# Fitting a nanobody to a helix-turn-helix regulator

The surface in question belongs to a helix-turn-helix transcriptional regulator from Sphingomonadales. It spans helices, strands and loops, mixing charged side chains with hydrophobic ones. Our binder is a 114-residue nanobody, whose variable loops are called CDR1, CDR2 and CDR3.

Target sequence: MNADWMRTIERAELREGGKLFLLWSDGTAAELEAPSAKGPVTLGEWGHSLEWADGTELGADSLWLETLTAIGRDDARQFLQWRLANGLSLARAADELGLSRRTVAYYSNGTRPVPKAILLACKGWDASHPKRKAA

Starting nanobody: DVQLQESGGGLVQAGGSLRLSCAASGSSSSLLVMGWWRQAPGKEREFVARIDVDDETLLADSVKGRFTISIDSAENTLALQMNRLKPEDTAVYYCFALEDGIYWGQGTQVTVSS

The predicted pose of the binder on its target:
């Protein structure tokens, strides 16, 4: 799966209390719990990851999912995580759910609230497609 | 591919106003978010404002109440109205658009003299 990785990390800062501040390319900002990695953090190439001096690396896709939860958008996190975990493109997810591609894009990038019915449909889809699906 | 072209930059006195525009081409009106970042010499880039297709906006605290962002979806043209400009607003302003990835313009210079 090559995710439609729509956002990159613009800035990351370790803060007091074990917090990690992130500023995303679309202006979204969040504070997350920092990992237990040692040393300063730097941006990976083109903002697609964070790298710590001790060699720890976190990808932007994982950090974006955490960001969605941190900013109160767990609905968007659940939908995006479902799509990525199942290797579904926007078009394929739209076909599977009976939605337009544009609607799936809105849900995936967090632009609109994801209805509970849609989240339940994602869970139902998982139940009929156990075991993961190829990348 | 989305191509972005900024315009409207220039020199203005403190307290004055400017209106930036960003024209998008190469898109079939599927842009999900458009917005602005800025960068002053020797400083990190700073988020300014964004707007989505439902006209929901986000502005940086430093520009709230002074800047207004809007989009003309019929022409895929983004505007940033900048009022009560301060010398601290001096920067190159970059337009961005989010579709299947993030796209950037070349930048337009805004200079605010005291």

Numbering runs sequentially along each chain, not by an antibody scheme. Every structure and every change in binding here is computed, not measured. All substitutions are in the binder, and each round builds on the running best, initially the starting nanobody.

## Round 1

Does Ser28→Thr + Leu32→Val hurt predicted binding?

Result: No, it helps greatly, and this becomes the running best. The starting design cannot be placed reliably on the target, but this variant can. In CDR1, Val32 rests against the target's Ala105, Tyr106 and Asn109, while Thr28 only grazes target Arg102. Compact valine plausibly suits that helical face, though neither substitution is tested alone.

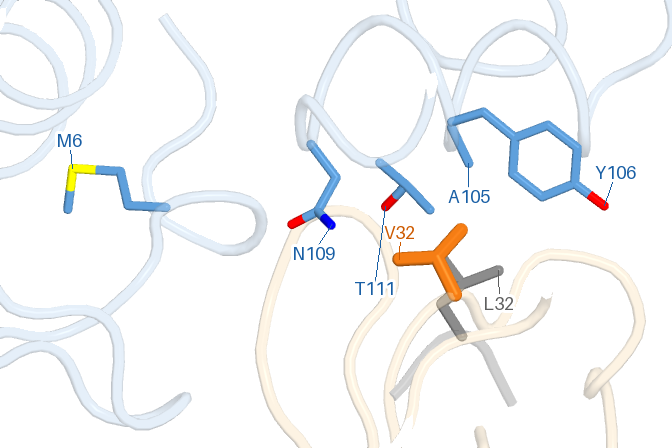
Leu32→Val beside target Ala105, Tyr106 and Asn109, with the old side chain gray, the new one orange and target residues blue. Only one of the repeated predictions is pictured each time, with dashes for its possible hydrogen bonds; the text goes by what most predictions agree on, which may be fewer bonds.

## Round 2

How should Ser30→Asp + Asp100→Glu rank against the running best?

Result: Below it in predicted binding, so both are dropped. In CDR1, Asp30 forms a salt bridge with target Arg101, which serine only brushed. In CDR3, Glu100 stays against target Leu90 but loses aspartate's contact with Trp5 and salt bridge to Arg83. The trade may be a poor one.

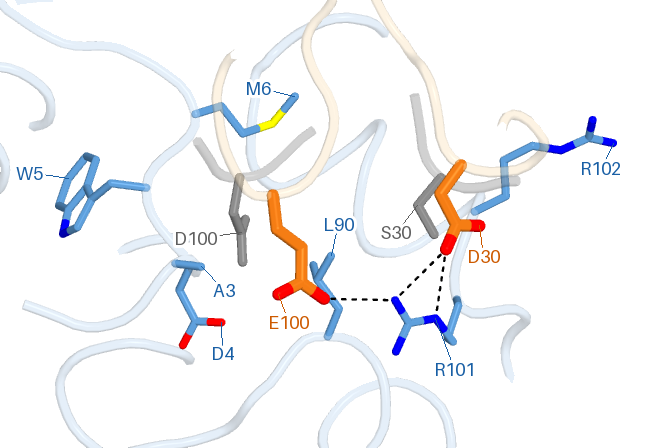
Asp100→Glu and Ser30→Asp with target Trp5, Leu90, Arg101 and Arg102.

## Round 3

Judge Phe96→Ile + Asp100→Gln: does predicted binding drop?

Result: Yes, sharply, and no reliable pose remains. In the running best, CDR3's Phe96 lies against target Asp26, and Asp100 pairs with target Arg83. Isoleucine lacks the broad ring and glutamine lacks the charge; either loss could be responsible.

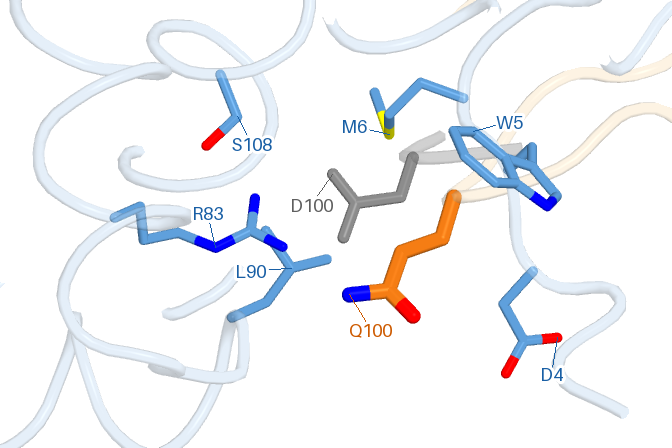
Asp100→Gln near target Trp5, Arg83 and Leu90.

## Round 4

Assume Ser29→Asp + Asp100→Glu is introduced. Is binding predicted to drop?

Result: No, it is predicted to rise, and both are carried forward. CDR1's residue 29 keeps its backbone hydrogen bond to target Arg102. This time Glu100 preserves the contacts with target Trp5, Leu90 and Arg83. These unchanged contacts do not explain the gain, although an extra negative charge may suit the arginine-rich surroundings. Glu100 also appeared in round 2, so its accompanying substitution matters.

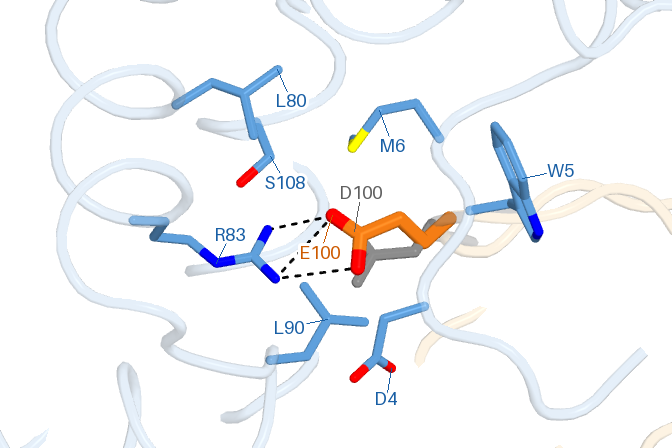
Asp100→Glu among target Trp5, Arg83 and Leu90.

## Round 5

Could Ile102→Thr + Tyr103→Pro weaken the interaction?

Result: Yes, the prediction is far worse, with no dependable placement. Before the change, CDR3's Ile102 leans on target Ser25 and Tyr103 skims target Met1. Threonine offers less hydrophobic surface, while proline restricts the backbone and removes a hydrogen-bond donor. Either might unsettle the loop.

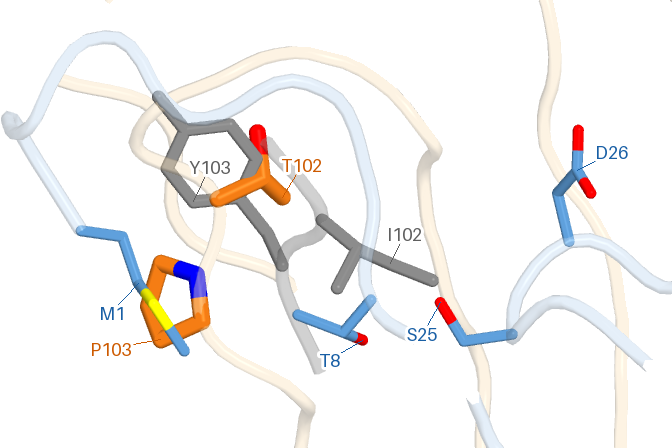
Ile102→Thr and Tyr103→Pro, laid onto the earlier design's pose, near target Met1 and Ser25.

## Round 6

Does Arg50→Gln + Asp52→Gly hurt predicted binding?

Result: Yes, severely, and the pose becomes uncertain. CDR2's Arg50 normally forms a salt bridge with target Asp26 and hydrogen bonds to that residue's backbone and to Thr28. Asp52 sits against target Thr111. Shorter, neutral glutamine cannot make the salt bridge, a likely cost, but glycine's missing side chain may contribute too.

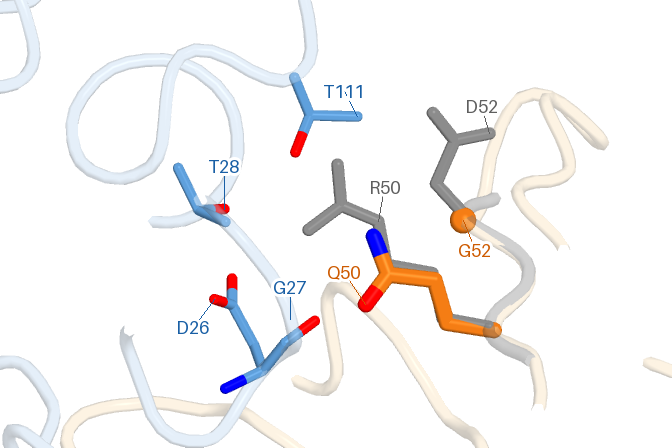
Arg50→Gln and Asp52→Gly, laid onto the earlier design's pose, near target Asp26, Thr28 and Thr111.

## Round 7

Where should Val32→Ile + Glu100→Asp stand against the running best?

Result: Far below it in predicted binding. Ile32 keeps valine's contacts and adds target Thr111. Asp100 pairs with target Arg101 but gives up Trp5, Leu90 and Arg83. Elsewhere, binder Phe47 gains contact with target Asp26 as binder Leu98 loses it, and binder Glu99 leaves target Leu90. Aspartate reached Arg83 in round 1's design, so its shortness alone is no explanation; the larger residue 32 may shift the fit.

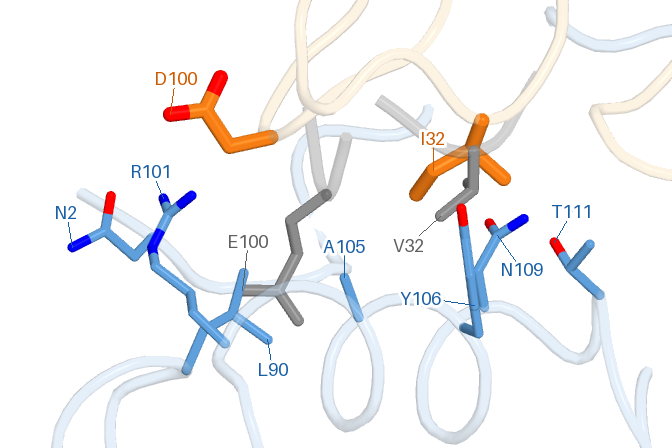
Glu100→Asp and Val32→Ile with target Leu90, Arg101, Ala105, Tyr106, Asn109 and Thr111.

## Round 8

Consider Leu98→Ile + Ile102→Leu: does predicted binding fall?

Result: No, it climbs, giving a new running best. In CDR3, residue 98 moves from target Asp26 to Met6 and Arg7. Residue 102 leaves target Ser25 for Met6 and Thr8, and forms a backbone-to-backbone hydrogen bond with Trp5. These substitutions change only side-chain branching, so a better fit against the target's N-terminal loop is a reasonable inference.

The binder's Phe47 and Arg50 also settle against target Asp26, and Glu100 hydrogen bonds to the backbone of target Leu90. Binder Leu31 loses its backbone hydrogen bond to target Arg102, and binder Glu99 its contact with Leu90.

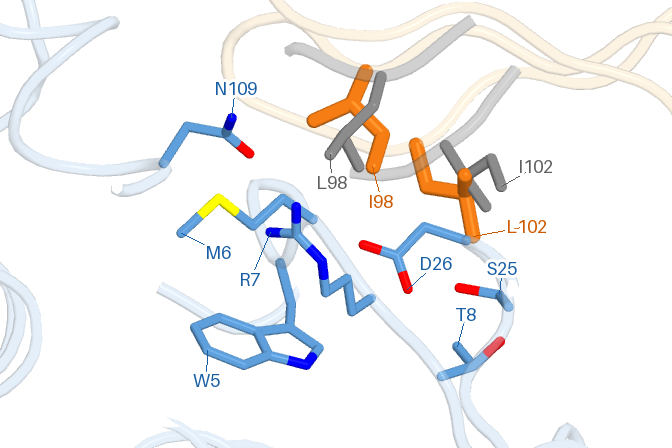
Ile102→Leu and Leu98→Ile with target Trp5, Met6, Arg7, Thr8, Ser25 and Asp26.

## Round 9

Suppose we introduce Ser30→Asp + Gly101→Leu. Is binding predicted to drop?

Result: Yes, so the running best stays. Asp30 replaces serine's hydrogen bond to target Arg101 with salt bridges to Arg101 and Arg102. In CDR3, Leu101 presses on target Asp4, where glycine lightly met Asp4, Trp5 and Met6. Binder Glu99 adds a backbone hydrogen bond to target Asn109. These gains do not explain the decline; perhaps the loop needs glycine's flexibility.

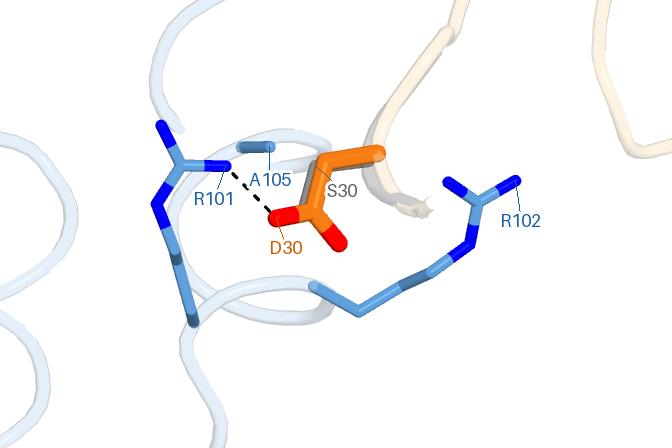
Ser30→Asp beside target Arg101, Arg102 and Ala105.

## Round 10

Could Ser30→Asp + Asp52→Thr weaken the interaction?

Result: Yes, it is predicted to. Asp30 again pairs with target Arg101, also touching Leu90, and Thr52 keeps the contact with target Thr111. However, the binder's unchanged Arg50 loses its hold on target Asp26, salt bridge included. Asp52 may help position that arginine, though Asp30 has now appeared in three declining variants.

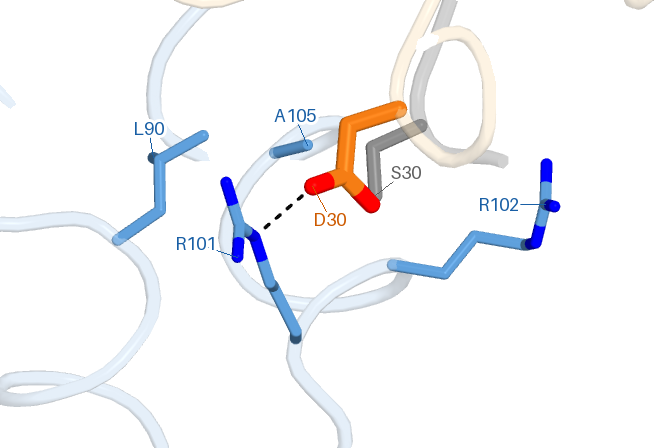
Ser30→Asp with target Leu90, Arg101 and Arg102.

## Round 11

Does Val53→Gly + Gly101→Leu hurt predicted binding?

Result: Yes, it does. CDR2's Val53 rests on target Tyr106, whereas glycine barely reaches that ring or Arg102. Leu101 again meets target Asp4. Both lost hydrophobic contact and a greasy side chain beside a charge are plausible costs.

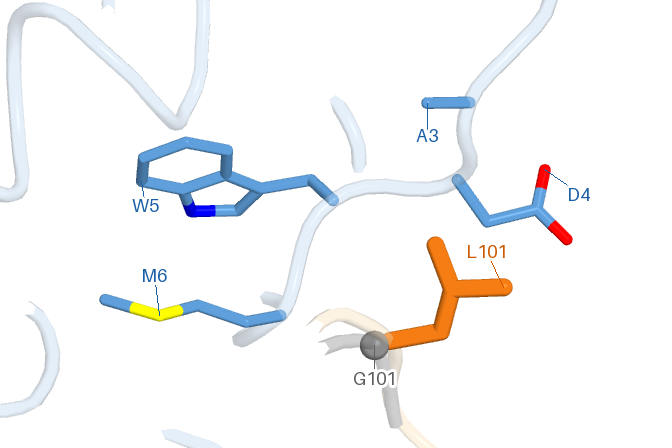
Gly101→Leu beside target Asp4, Trp5 and Met6.

## Round 12

How should Asp54→Phe + Glu99→Gln rank against the running best?

Result: About level in predicted binding, and neither is kept. In CDR2, Phe54 exchanges a salt bridge with target Arg112 for packing against Tyr106, Thr111 and Arg112. In CDR3, Gln99 loses glutamate's salt bridge to target Arg101 and finds no stable partner. Binder Glu100 loses its hydrogen bond to target Leu90, and Leu102 its contact with target Met6. The ring may offset these losses, or they may matter little.

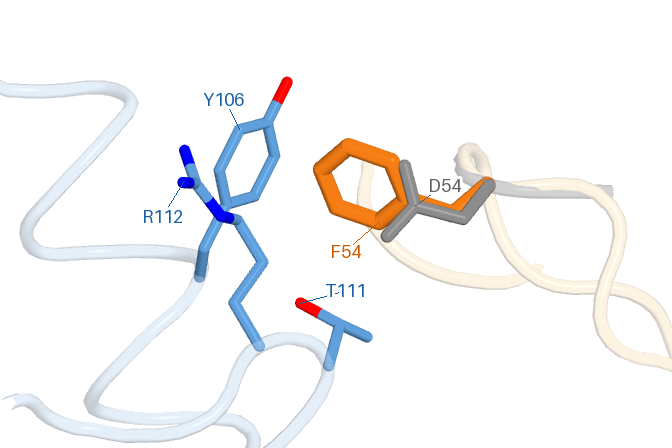
Asp54→Phe with target Tyr106, Thr111 and Arg112.

## Round 13

Judge Asp29→Glu + Glu100→Ser: does predicted binding drop?

Result: Yes, it drops. Glu29 retains the backbone hydrogen bond to target Arg102. In the running best, Glu100 bridges target Arg83 and Arg101 while lying against Ser89 and Leu90. Small, neutral serine makes only glancing contacts, so it is the likelier cause.

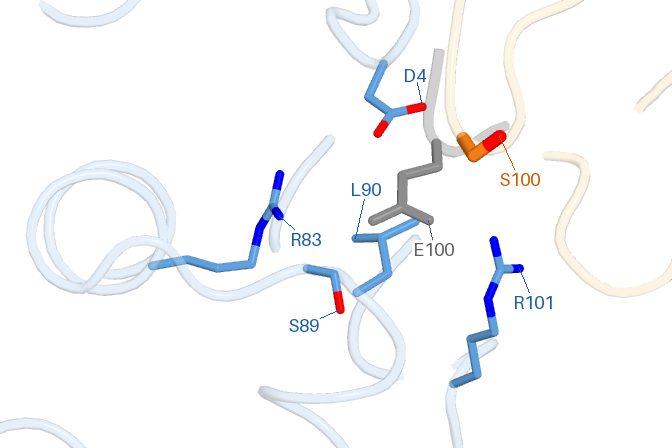
Glu100→Ser among target Arg83, Ser89, Leu90 and Arg101.

## Round 14

Assume Glu99→Gly + Glu100→Asp is introduced. Is binding predicted to drop?

Result: Yes, steeply. Gly99 loses the salt bridge to target Arg101 and merely brushes Met6. Asp100 retains only its packing against target Leu90. Round 12 tolerated a neutral residue 99, so the cost may come from losing the salt bridges at both positions, or from glycine loosening the loop.

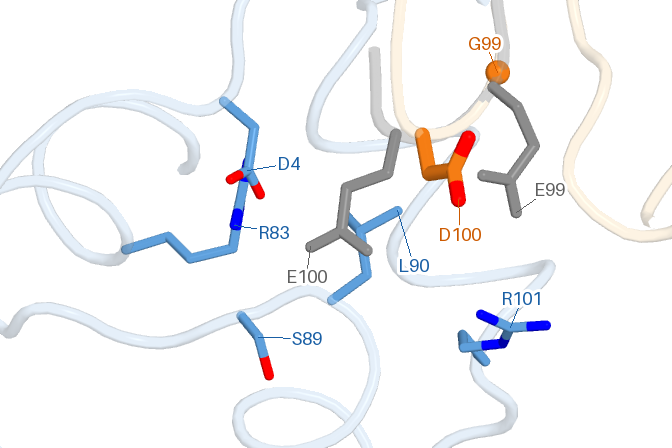
Glu100→Asp and Glu99→Gly near target Arg83, Leu90 and Arg101.

## Round 15

Could Leu58→Thr + Phe96→Leu weaken the interaction?

Result: Yes, the prediction is much worse, and the binder cannot be placed reliably. CDR2's Leu58 only skirts target Gly27 in the running best, while Phe96 lies against target Asp26. As in round 3, an aliphatic residue at 96 accompanies a lost pose, suggesting that the ring matters, though neither round isolates it.

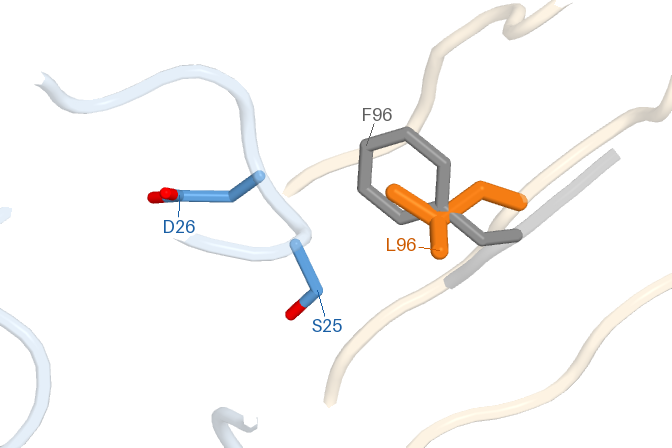
Phe96→Leu near target Ser25 and Asp26.

## What this target wants

The overall best is round 8's design, carrying Ser28→Thr + Ser29→Asp + Leu32→Val + Leu98→Ile + Asp100→Glu + Ile102→Leu. It is predicted to bind far better than the start, with a confidently modelled interface.

Final nanobody: DVQLQESGGGLVQAGGSLRLSCAASGSTDSLVVMGWWRQAPGKEREFVARIDVDDETLLADSVKGRFTISIDSAENTLALQMNRLKPEDTAVYYCFAIEEGLYWGQGTQVTVSS

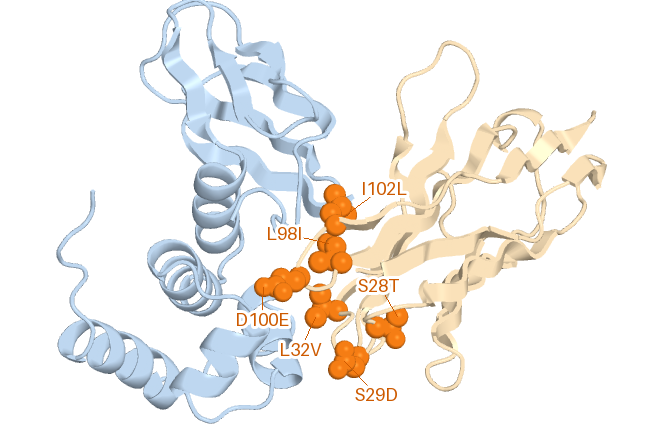
The final complex, with the target pale blue, the binder pale orange and side chains that differ from the start as orange spheres.

Because substitutions came in pairs, individual preferences remain inferences. The predictions favor complementary charges: binder Glu100 between target Arg83 and Arg101, and binder Arg50 at target Asp26, with the binder's Phe96 and Asp52 retained. They favor the binder's compact, hydrophobic Val32 and Val53 around target Tyr106, and its Ile98 and Leu102 against target Met6.

The binder's framework also contributes, though it is never varied. Trp37 and Phe47 cover the region around target Ser25 and Asp26, while Glu44 and Arg45 pair with target Arg11 and Glu10, respectively.

Binder positions 54 and 99 appear more forgiving, at least when changed together to phenylalanine and glutamine. The predictions favor avoiding Asp30, Ile32, Leu101, a neutral residue at 50 or 100, an aliphatic residue at 96, and Thr102 together with Pro103. Above all, they favor keeping the existing interface intact, since a new salt bridge often accompanies a worse prediction.